The target is the BTB domain of rat Kelch-like protein 36. Its binding site combines an exposed strand, the loop that follows it and neighboring helices.

Target sequence: CDVVLVVEEQQVPAHRNLLAVCSDYFNSMFTLGMREAFQKEVELVGTSYVGLKAVVDFLYSSELELDG

Starting design, a 94-residue minibinder: SPSSRLEIHNLRDPETGRYAAINFRYDKKTGKYEMLKIGESEAFPLEVPPPKDEQRRKLKNDELAIVRANRNGDKAARDAARDRAIARLEEIRQ

Backbone model:
């Protein structure tokens, strides 16, 4: 993993490229201020850990289905 | 950076039903915020819950004003809303 999303003091490790390919939201967020956006930790405000974890797990599940 | 971090503030605009995000940089040494980017999307899979208190509600209203002014190309309104949002963010941290 090359990034950790932080929400409600909880961590969701992920890969930037997978998030960006699978979600316009993450693609847009990771292209801004490219060197600063490479910080290992990025805090998300205005959402919940449970919701974020569910979305990230869904994206990884969808990636596995496409690969396999 | 060890002294600063990226904060991504997620919003849902009730007027359009669209989602928006505002990227801020917070500098831990100075306690200052800087607005970096505004983005909008037709789809965002996360719920954006209502604000938990009055101060955060006022922040969200100022952030929505940023998004709406930016959409309309009204730079003066956007900059004014940005300044109000940043002031409130810094107040919340105190």
């Amino acid at each position: 993993c090359d990034v950790v999303l932080v929400v409600e003091e909880q961590q969701v490790p992920a890969h930037r490229n997978l998030l960006a390919v699978c979600s316009d939201y993450f693609n847009s967020m990771f292209t801004l201020g490219m060197r600063e956006a490479f910080q290992k930790e990025v805090e998300l405000v205005g959402t919940s850990y449970v919701g974020l974890k569910a979305v990230v797990d869904f994206l990884y599940s969808s990636e596995l289905e496409l690969d396999g | 950076s060890p002294s600063s971090r990226l904060e991504i503030h997620n919003l849902r605009d009730p007027e359009t039903g669209r989602y928006a995000a505002i990227n801020f940089r917070y500098d831990k040494k100075t306690g200052k915020y800087e607005m970096l980017k505004i983005g909008e999307s037709e789809a965002f899979p996360l719920e954006v819950p209502p604000p938990k208190d009055e101060q955060r509600r006022k922040l969200k209203n100022d952030e929505l004003a940023i998004v709406r002014a930016n959409r309309n190309g009204d730079k003066a309104a956007r900059d004014a809303a940005r300044d109000r949002a940043i002031a409130r963010l810094e107040e919340i941290r105190q």

The binder's first strand pairs with the target's backbone at Glu43 and Val45. Its other strands face target Ser28, Met29 and Leu32, and a binder loop lies across target Tyr25, Thr47, Leu52 and Val55. All structures and outcomes here are computed, not measured. Each mutant is built on the best binder so far, the current lead, and compared with it.

## N23M/L46S

Problem: What does N23M/L46S do, in the binder's second strand and loop?

Solution: Predicted binding is reduced, and the mutant has no reliable pose. Binder Asn23 touched target Leu32, while Leu46 rested on target Thr47, Leu52 and Val55. Small, polar serine probably covers that greasy patch poorly, though either swap could be responsible.

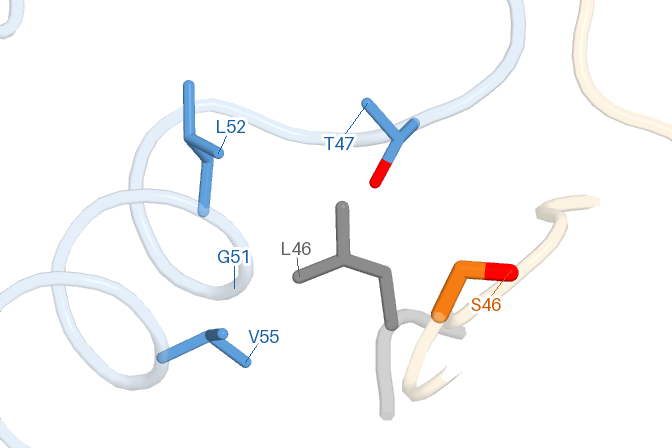
L46S laid onto the earlier pose, with the old side chain gray, the new one orange and target Thr47, Gly51, Leu52 and Val55 blue. Each close-up shows one of several predicted models, with close polar atoms joined by dashes; the discussion ignores those that don't recur across predictions.

## E7Y

Problem: How does E7Y, in the first strand, compare?

Solution: Predicted binding is essentially unchanged. Binder Glu7 sits near target Glu43, so tyrosine removes a pairing of like charges. No benefit follows, and the pose is too uncertain to show why.

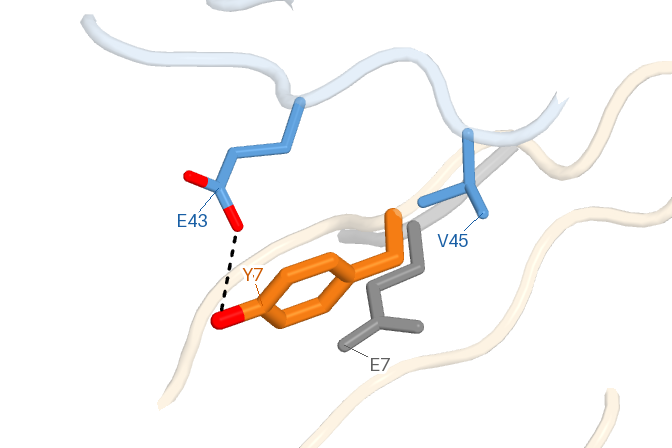
E7Y beside target Glu43 and Val45.

## P49I

Problem: What follows from P49I in the loop?

Solution: Computed binding goes up. Binder Pro49 touched only target Thr47. Isoleucine keeps that contact, adds target Gly46 and forms a backbone hydrogen bond with it. Unlike proline, it has a backbone NH to donate, which may explain the gain. This mutant becomes the current lead.

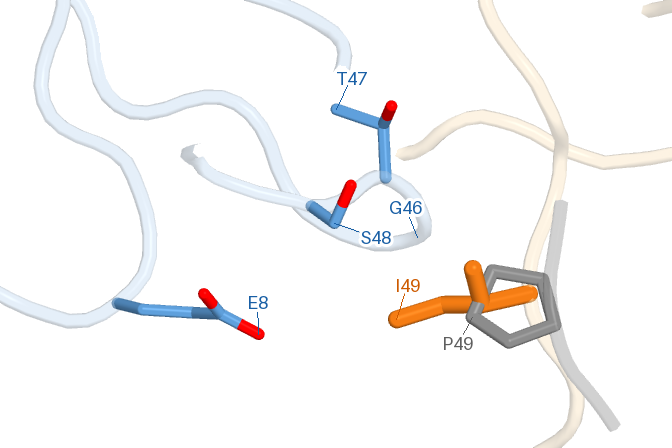
P49I with target Glu8, Gly46, Thr47 and Ser48.

## S4I/N10I

Problem: What happens with S4I/N10I, both in the first strand?

Solution: Predicted binding stays about level. Binder position 4 only grazes target Gln39 either way. Ile10 retains the backbone pairing with target Val45 but lacks asparagine's side-chain hydrogen bonds to target Tyr25 and the Val45 backbone. Binder Lys37 also loses its bond to the target's Ser28 backbone. New packing by Ile10 against target Leu44 and Thr47 may compensate. Neither swap is kept.

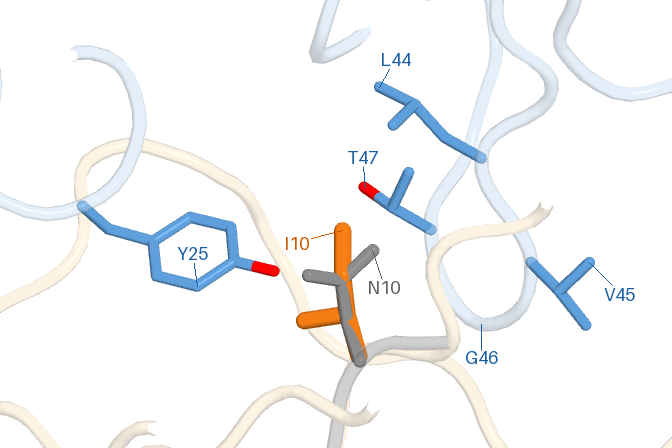
N10I among target Tyr25, Leu44, Val45 and Thr47.

## P45R

Problem: How does the loop respond to P45R?

Solution: Predicted binding is sharply reduced, with no dependable pose. Binder Pro45 lay against target Tyr25. A long, charged arginine probably fits poorly where a compact ring both met the tyrosine and constrained the loop.

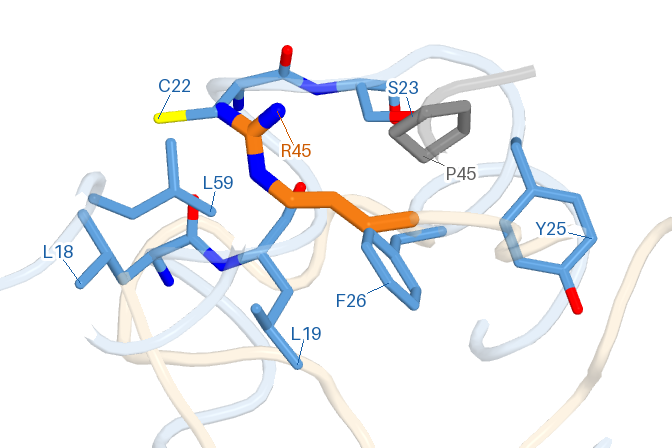
P45R laid onto the earlier pose, near target Ser23, Tyr25 and Phe26.

## L46F

Problem: What is the effect of L46F in the loop?

Solution: Predicted binding is improved. Binder Leu46 touched target Thr47, Leu52 and Val55. Phenylalanine keeps Thr47 and trades the other two for target Tyr25, while binder Pro45 picks up target Val55. An aromatic ring seems to suit this tyrosine-lined surface. The swap joins P49I in the current lead.

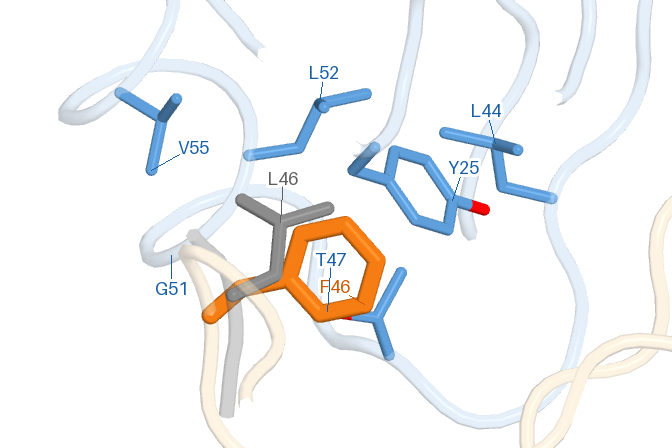
L46F with target Tyr25, Thr47, Leu52 and Val55.

## H9M/E47N

Problem: What comes of H9M/E47N, in the first strand and loop?

Solution: Computed binding goes down steeply, and the mutant cannot be placed reliably. Binder His9 rested on target Val45, and the backbone of Glu47 hydrogen-bonded to target Thr47. These contacts do not explain the loss or single out either swap.

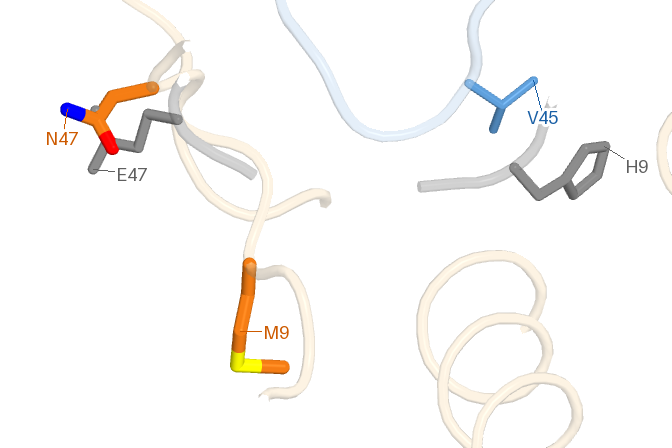
H9M/E47N laid onto the earlier pose, with target Val45.

## F46D/R93D

Problem: How does F46D/R93D fare, in the loop and second helix?

Solution: Predicted binding is greatly reduced, and the pose is uncertain. Binder Phe46 lay against target Tyr25 and Thr47, whereas Arg93 only brushed target Glu43. Replacing a ring with a charge on a largely nonpolar surface is the likelier cause, but the swaps are not separated.

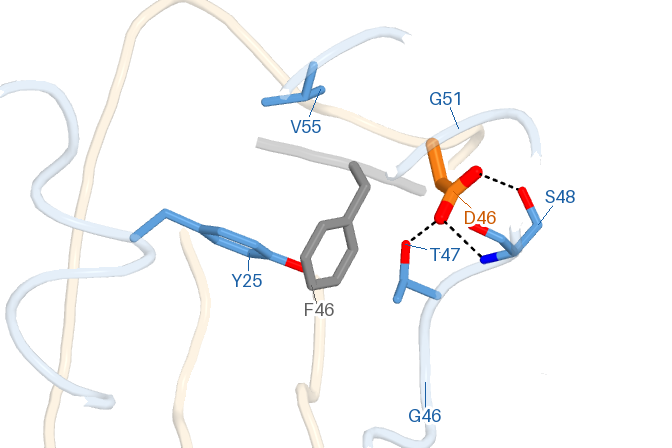
F46D near target Tyr25, Thr47, Gly51 and Val55.

## P45W

Problem: What does P45W do in the loop?

Solution: Computed binding goes down markedly. Binder Pro45 touched target Tyr25 and Val55; tryptophan touches Tyr25 and Phe26. Binder Ala21 and Phe46 gain contacts, but Asn10 and Phe46 stop packing against target Tyr25, and binder Arg5 loses a salt bridge to target Glu41. As with arginine, a large residue seems to disturb an arrangement that proline supports.

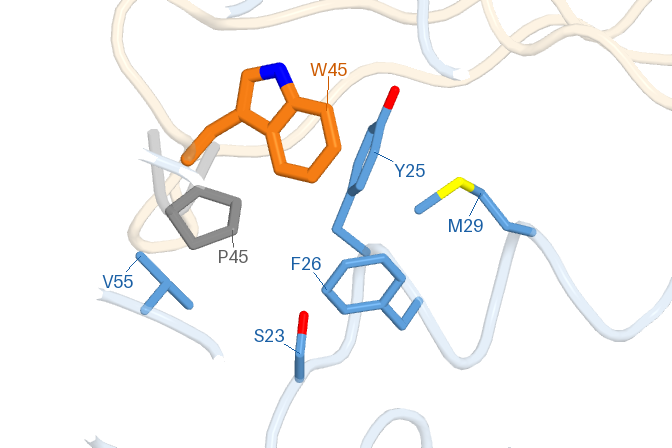
P45W with target Tyr25, Phe26, Met29 and Val55.

## F46L/E63M

Problem: What results from F46L/E63M, in the loop and first helix?

Solution: Predicted binding is reduced. Binder Leu46 returns to target Leu52 and Val55 and gives up Tyr25. Binder Pro45 loses target Val55, though Leu36 gains target Glu36. Binder position 63 has no steady target contact either way, so the loss probably reflects undoing L46F.

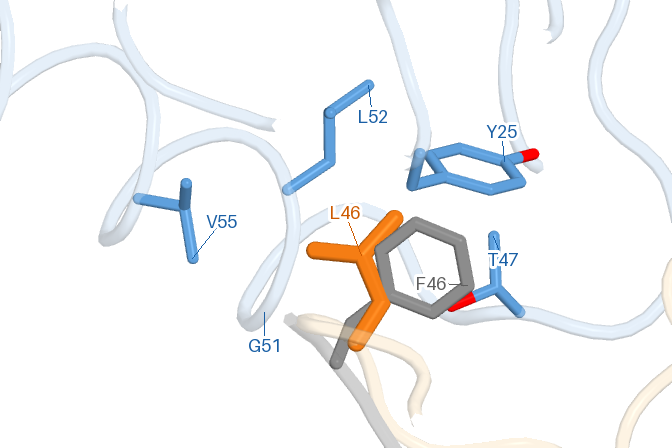
F46L with target Tyr25, Thr47, Leu52 and Val55.

## G39F/E47P

Problem: What happens with G39F/E47P, in the third strand and loop?

Solution: Computed binding goes up. Binder Gly39 had no lasting contact, while phenylalanine reaches target Tyr25 and Ser28. Binder Pro47 keeps the backbone hydrogen bond to target Thr47 and may stiffen the loop. Either swap could contribute, and both enter the current lead.

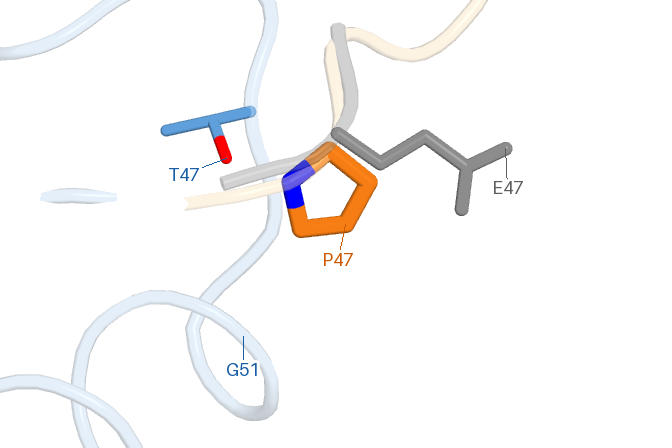
E47P beside target Thr47 and Gly51.

## A21L

Problem: How does A21L, in the second strand, fare?

Solution: Predicted binding is strongly reduced. Binder Ala21 only skimmed target Tyr25; leucine presses against it, and binder Phe46 gains target Val55. However, binder Lys37 loses its hydrogen bonds to target Ser28 and its contact with Leu32. The extra bulk may wedge the binder's sheet away from the helix.

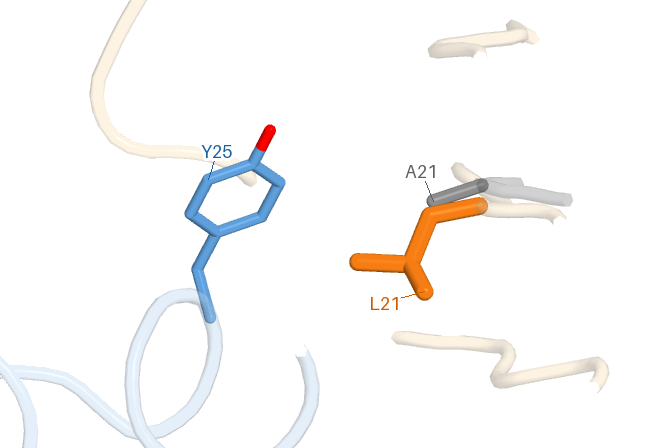
A21L next to target Tyr25.

## N10L

Problem: What is the effect of N10L in the first strand?

Solution: Computed binding goes down. Leucine keeps the backbone pairing with target Val45 and touches Thr47, but loses asparagine's side-chain hydrogen bonds. Binder Ile8 and Ala21 replace Pro45 and Phe46 against target Tyr25, and binder Lys37 loses its bond to the target's Ser28 backbone. Isoleucine lacked the same bonds in a neutral mutant, so shape probably matters too: it reached target Leu44, and leucine does not.

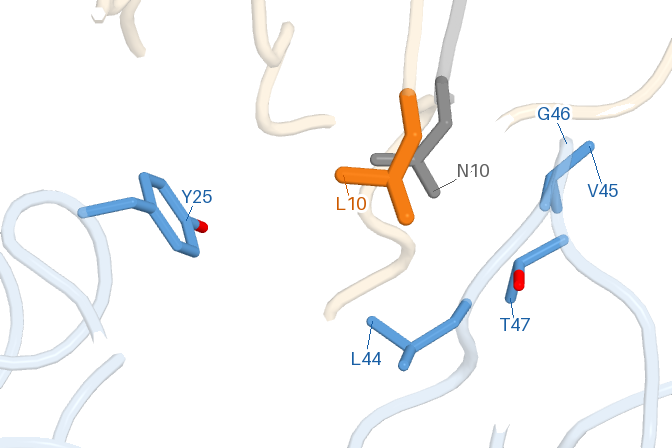
N10L among target Tyr25, Leu44, Val45 and Thr47.

## S4D/N10L

Problem: What follows from S4D/N10L, both in the first strand?

Solution: Predicted binding is again reduced. Binder Asp4, like serine, only grazes target Gln39, and Leu10 makes the same trade as before. Binder Ala21 and Phe46 gain packing, but Pro45 leaves target Tyr25 and binder Lys37 lets go of target Ser28. The previous mutant suggests that N10L is enough to explain this.

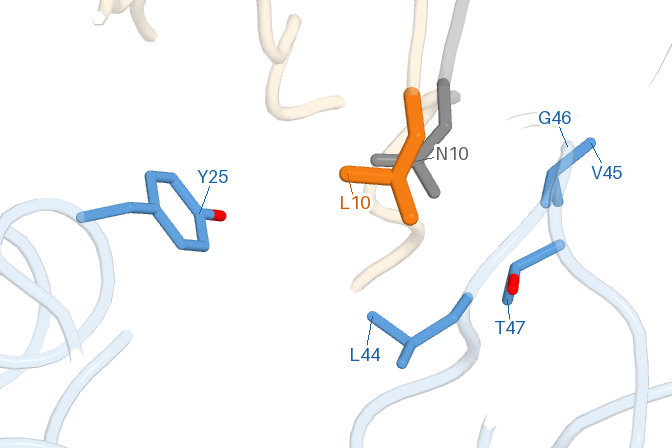
N10L in the double mutant, with target Tyr25, Leu44, Val45 and Thr47.

## N10W

Problem: How does the first strand take N10W?

Solution: Computed binding goes down a long way. Tryptophan keeps the backbone pairing with target Val45 and packs against Tyr25, without asparagine's side-chain bonds. Binder Ile8, Ala21 and Asn23 gain contacts with that tyrosine, while binder Phe44 loses it and Lys37 no longer bonds to target Ser28. The large ring appears to force a less favorable fit.

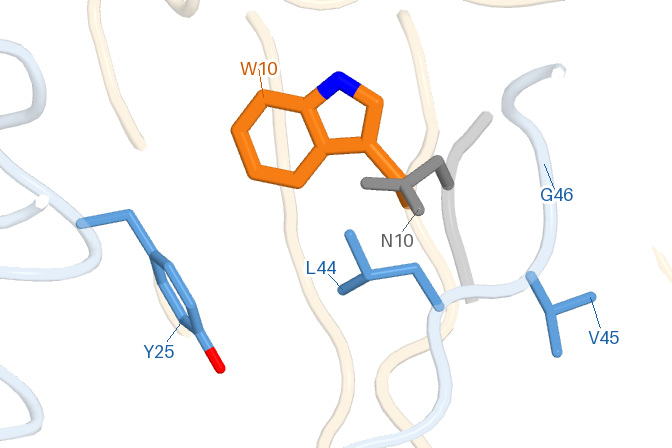
N10W with target Tyr25, Leu44, Val45 and Gly46.

## F44Y

Problem: What does F44Y do in the loop?

Solution: Predicted binding is substantially reduced. Both rings lie against target Tyr25, and the only contact lost is a hydrogen bond from binder Lys37 to target Ser28. The added hydroxyl may be awkward to accommodate, but the contacts do not account for so large a drop.

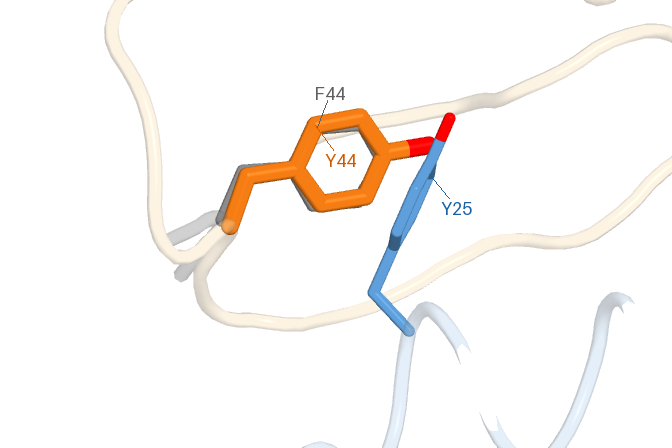
F44Y against target Tyr25.

## F39I

Problem: How does F39I, in the third strand, compare?

Solution: Predicted binding is about the same. Binder Ile39 keeps target Ser28 and exchanges Tyr25 for Met29. Elsewhere, gains such as a salt bridge from binder Lys28 to target Glu41 may offset losses such as binder Ile8's contact with target Leu44. The current lead keeps phenylalanine.

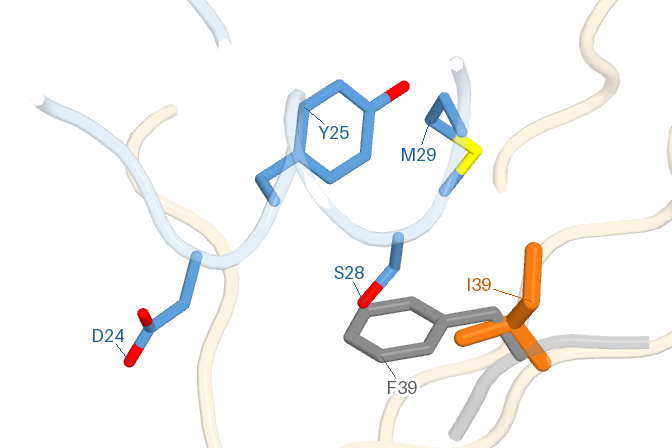
F39I with target Asp24, Tyr25, Ser28 and Met29.

## F39E

Problem: What comes of F39E in the third strand?

Solution: Predicted binding is effectively unchanged, so the swap is not adopted. Binder Glu39 leaves target Tyr25 and only brushes Ser28, to which binder Lys37 loses a hydrogen bond. The ring at position 39 thus seems dispensable. This hints that E47P mattered more in the earlier pair, although it is never tested alone.

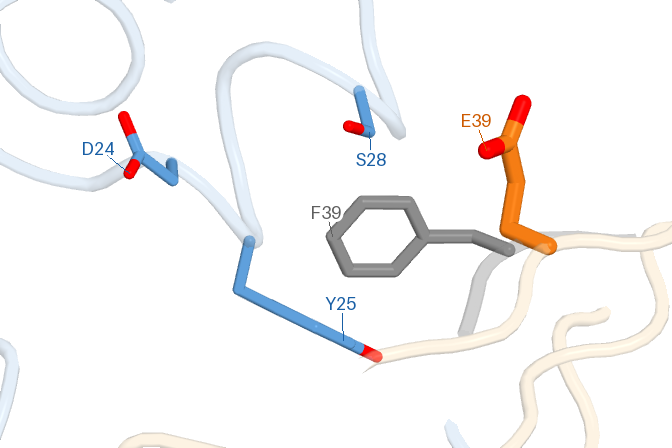
F39E near target Asp24, Tyr25 and Ser28.

## What the target wants

The best design carries G39F/L46F/E47P/P49I. Its predicted binding is greatly improved over the start, and its interface is modelled with confidence.

Final design: SPSSRLEIHNLRDPETGRYAAINFRYDKKTGKYEMLKIFESEAFPFPVIPPKDEQRRKLKNDELAIVRANRNGDKAARDAARDRAIARLEEIRQ

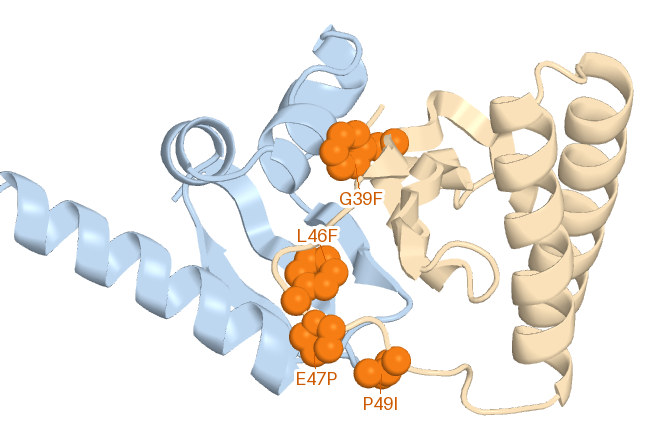
The final complex, with the target pale blue, the binder pale orange and the side chains that differ from the start as orange spheres.

The predictions favor a binder strand paired with target Glu43 and Val45. Along it, nonpolar Leu6 and Ile8 cover target Leu32, Met29, Val42 and Leu44, and binder Arg5 forms a salt bridge with target Glu43. At binder position 10, asparagine hydrogen-bonds to target Tyr25 and Val45. Isoleucine appears tolerable there, while leucine and tryptophan are disfavored.

Around target Tyr25, the predictions favor a close-fitting, nonpolar binder loop: phenylalanine at 44, proline at 45 and an aromatic ring at 46. Proline at 47 is compatible with the backbone bond to target Thr47, and isoleucine at 49 adds one to target Gly46. Binder Lys37 holds target Ser28 and Leu32, while binder position 39 accepts quite different side chains.

The predictions argue against bulk at binder positions 21 and 45, a hydroxyl on the ring at 44 and, less certainly, small polar or charged residues at 46. Extra contact with target Tyr25 is no guarantee of better computed binding, particularly when it displaces the contacts around it.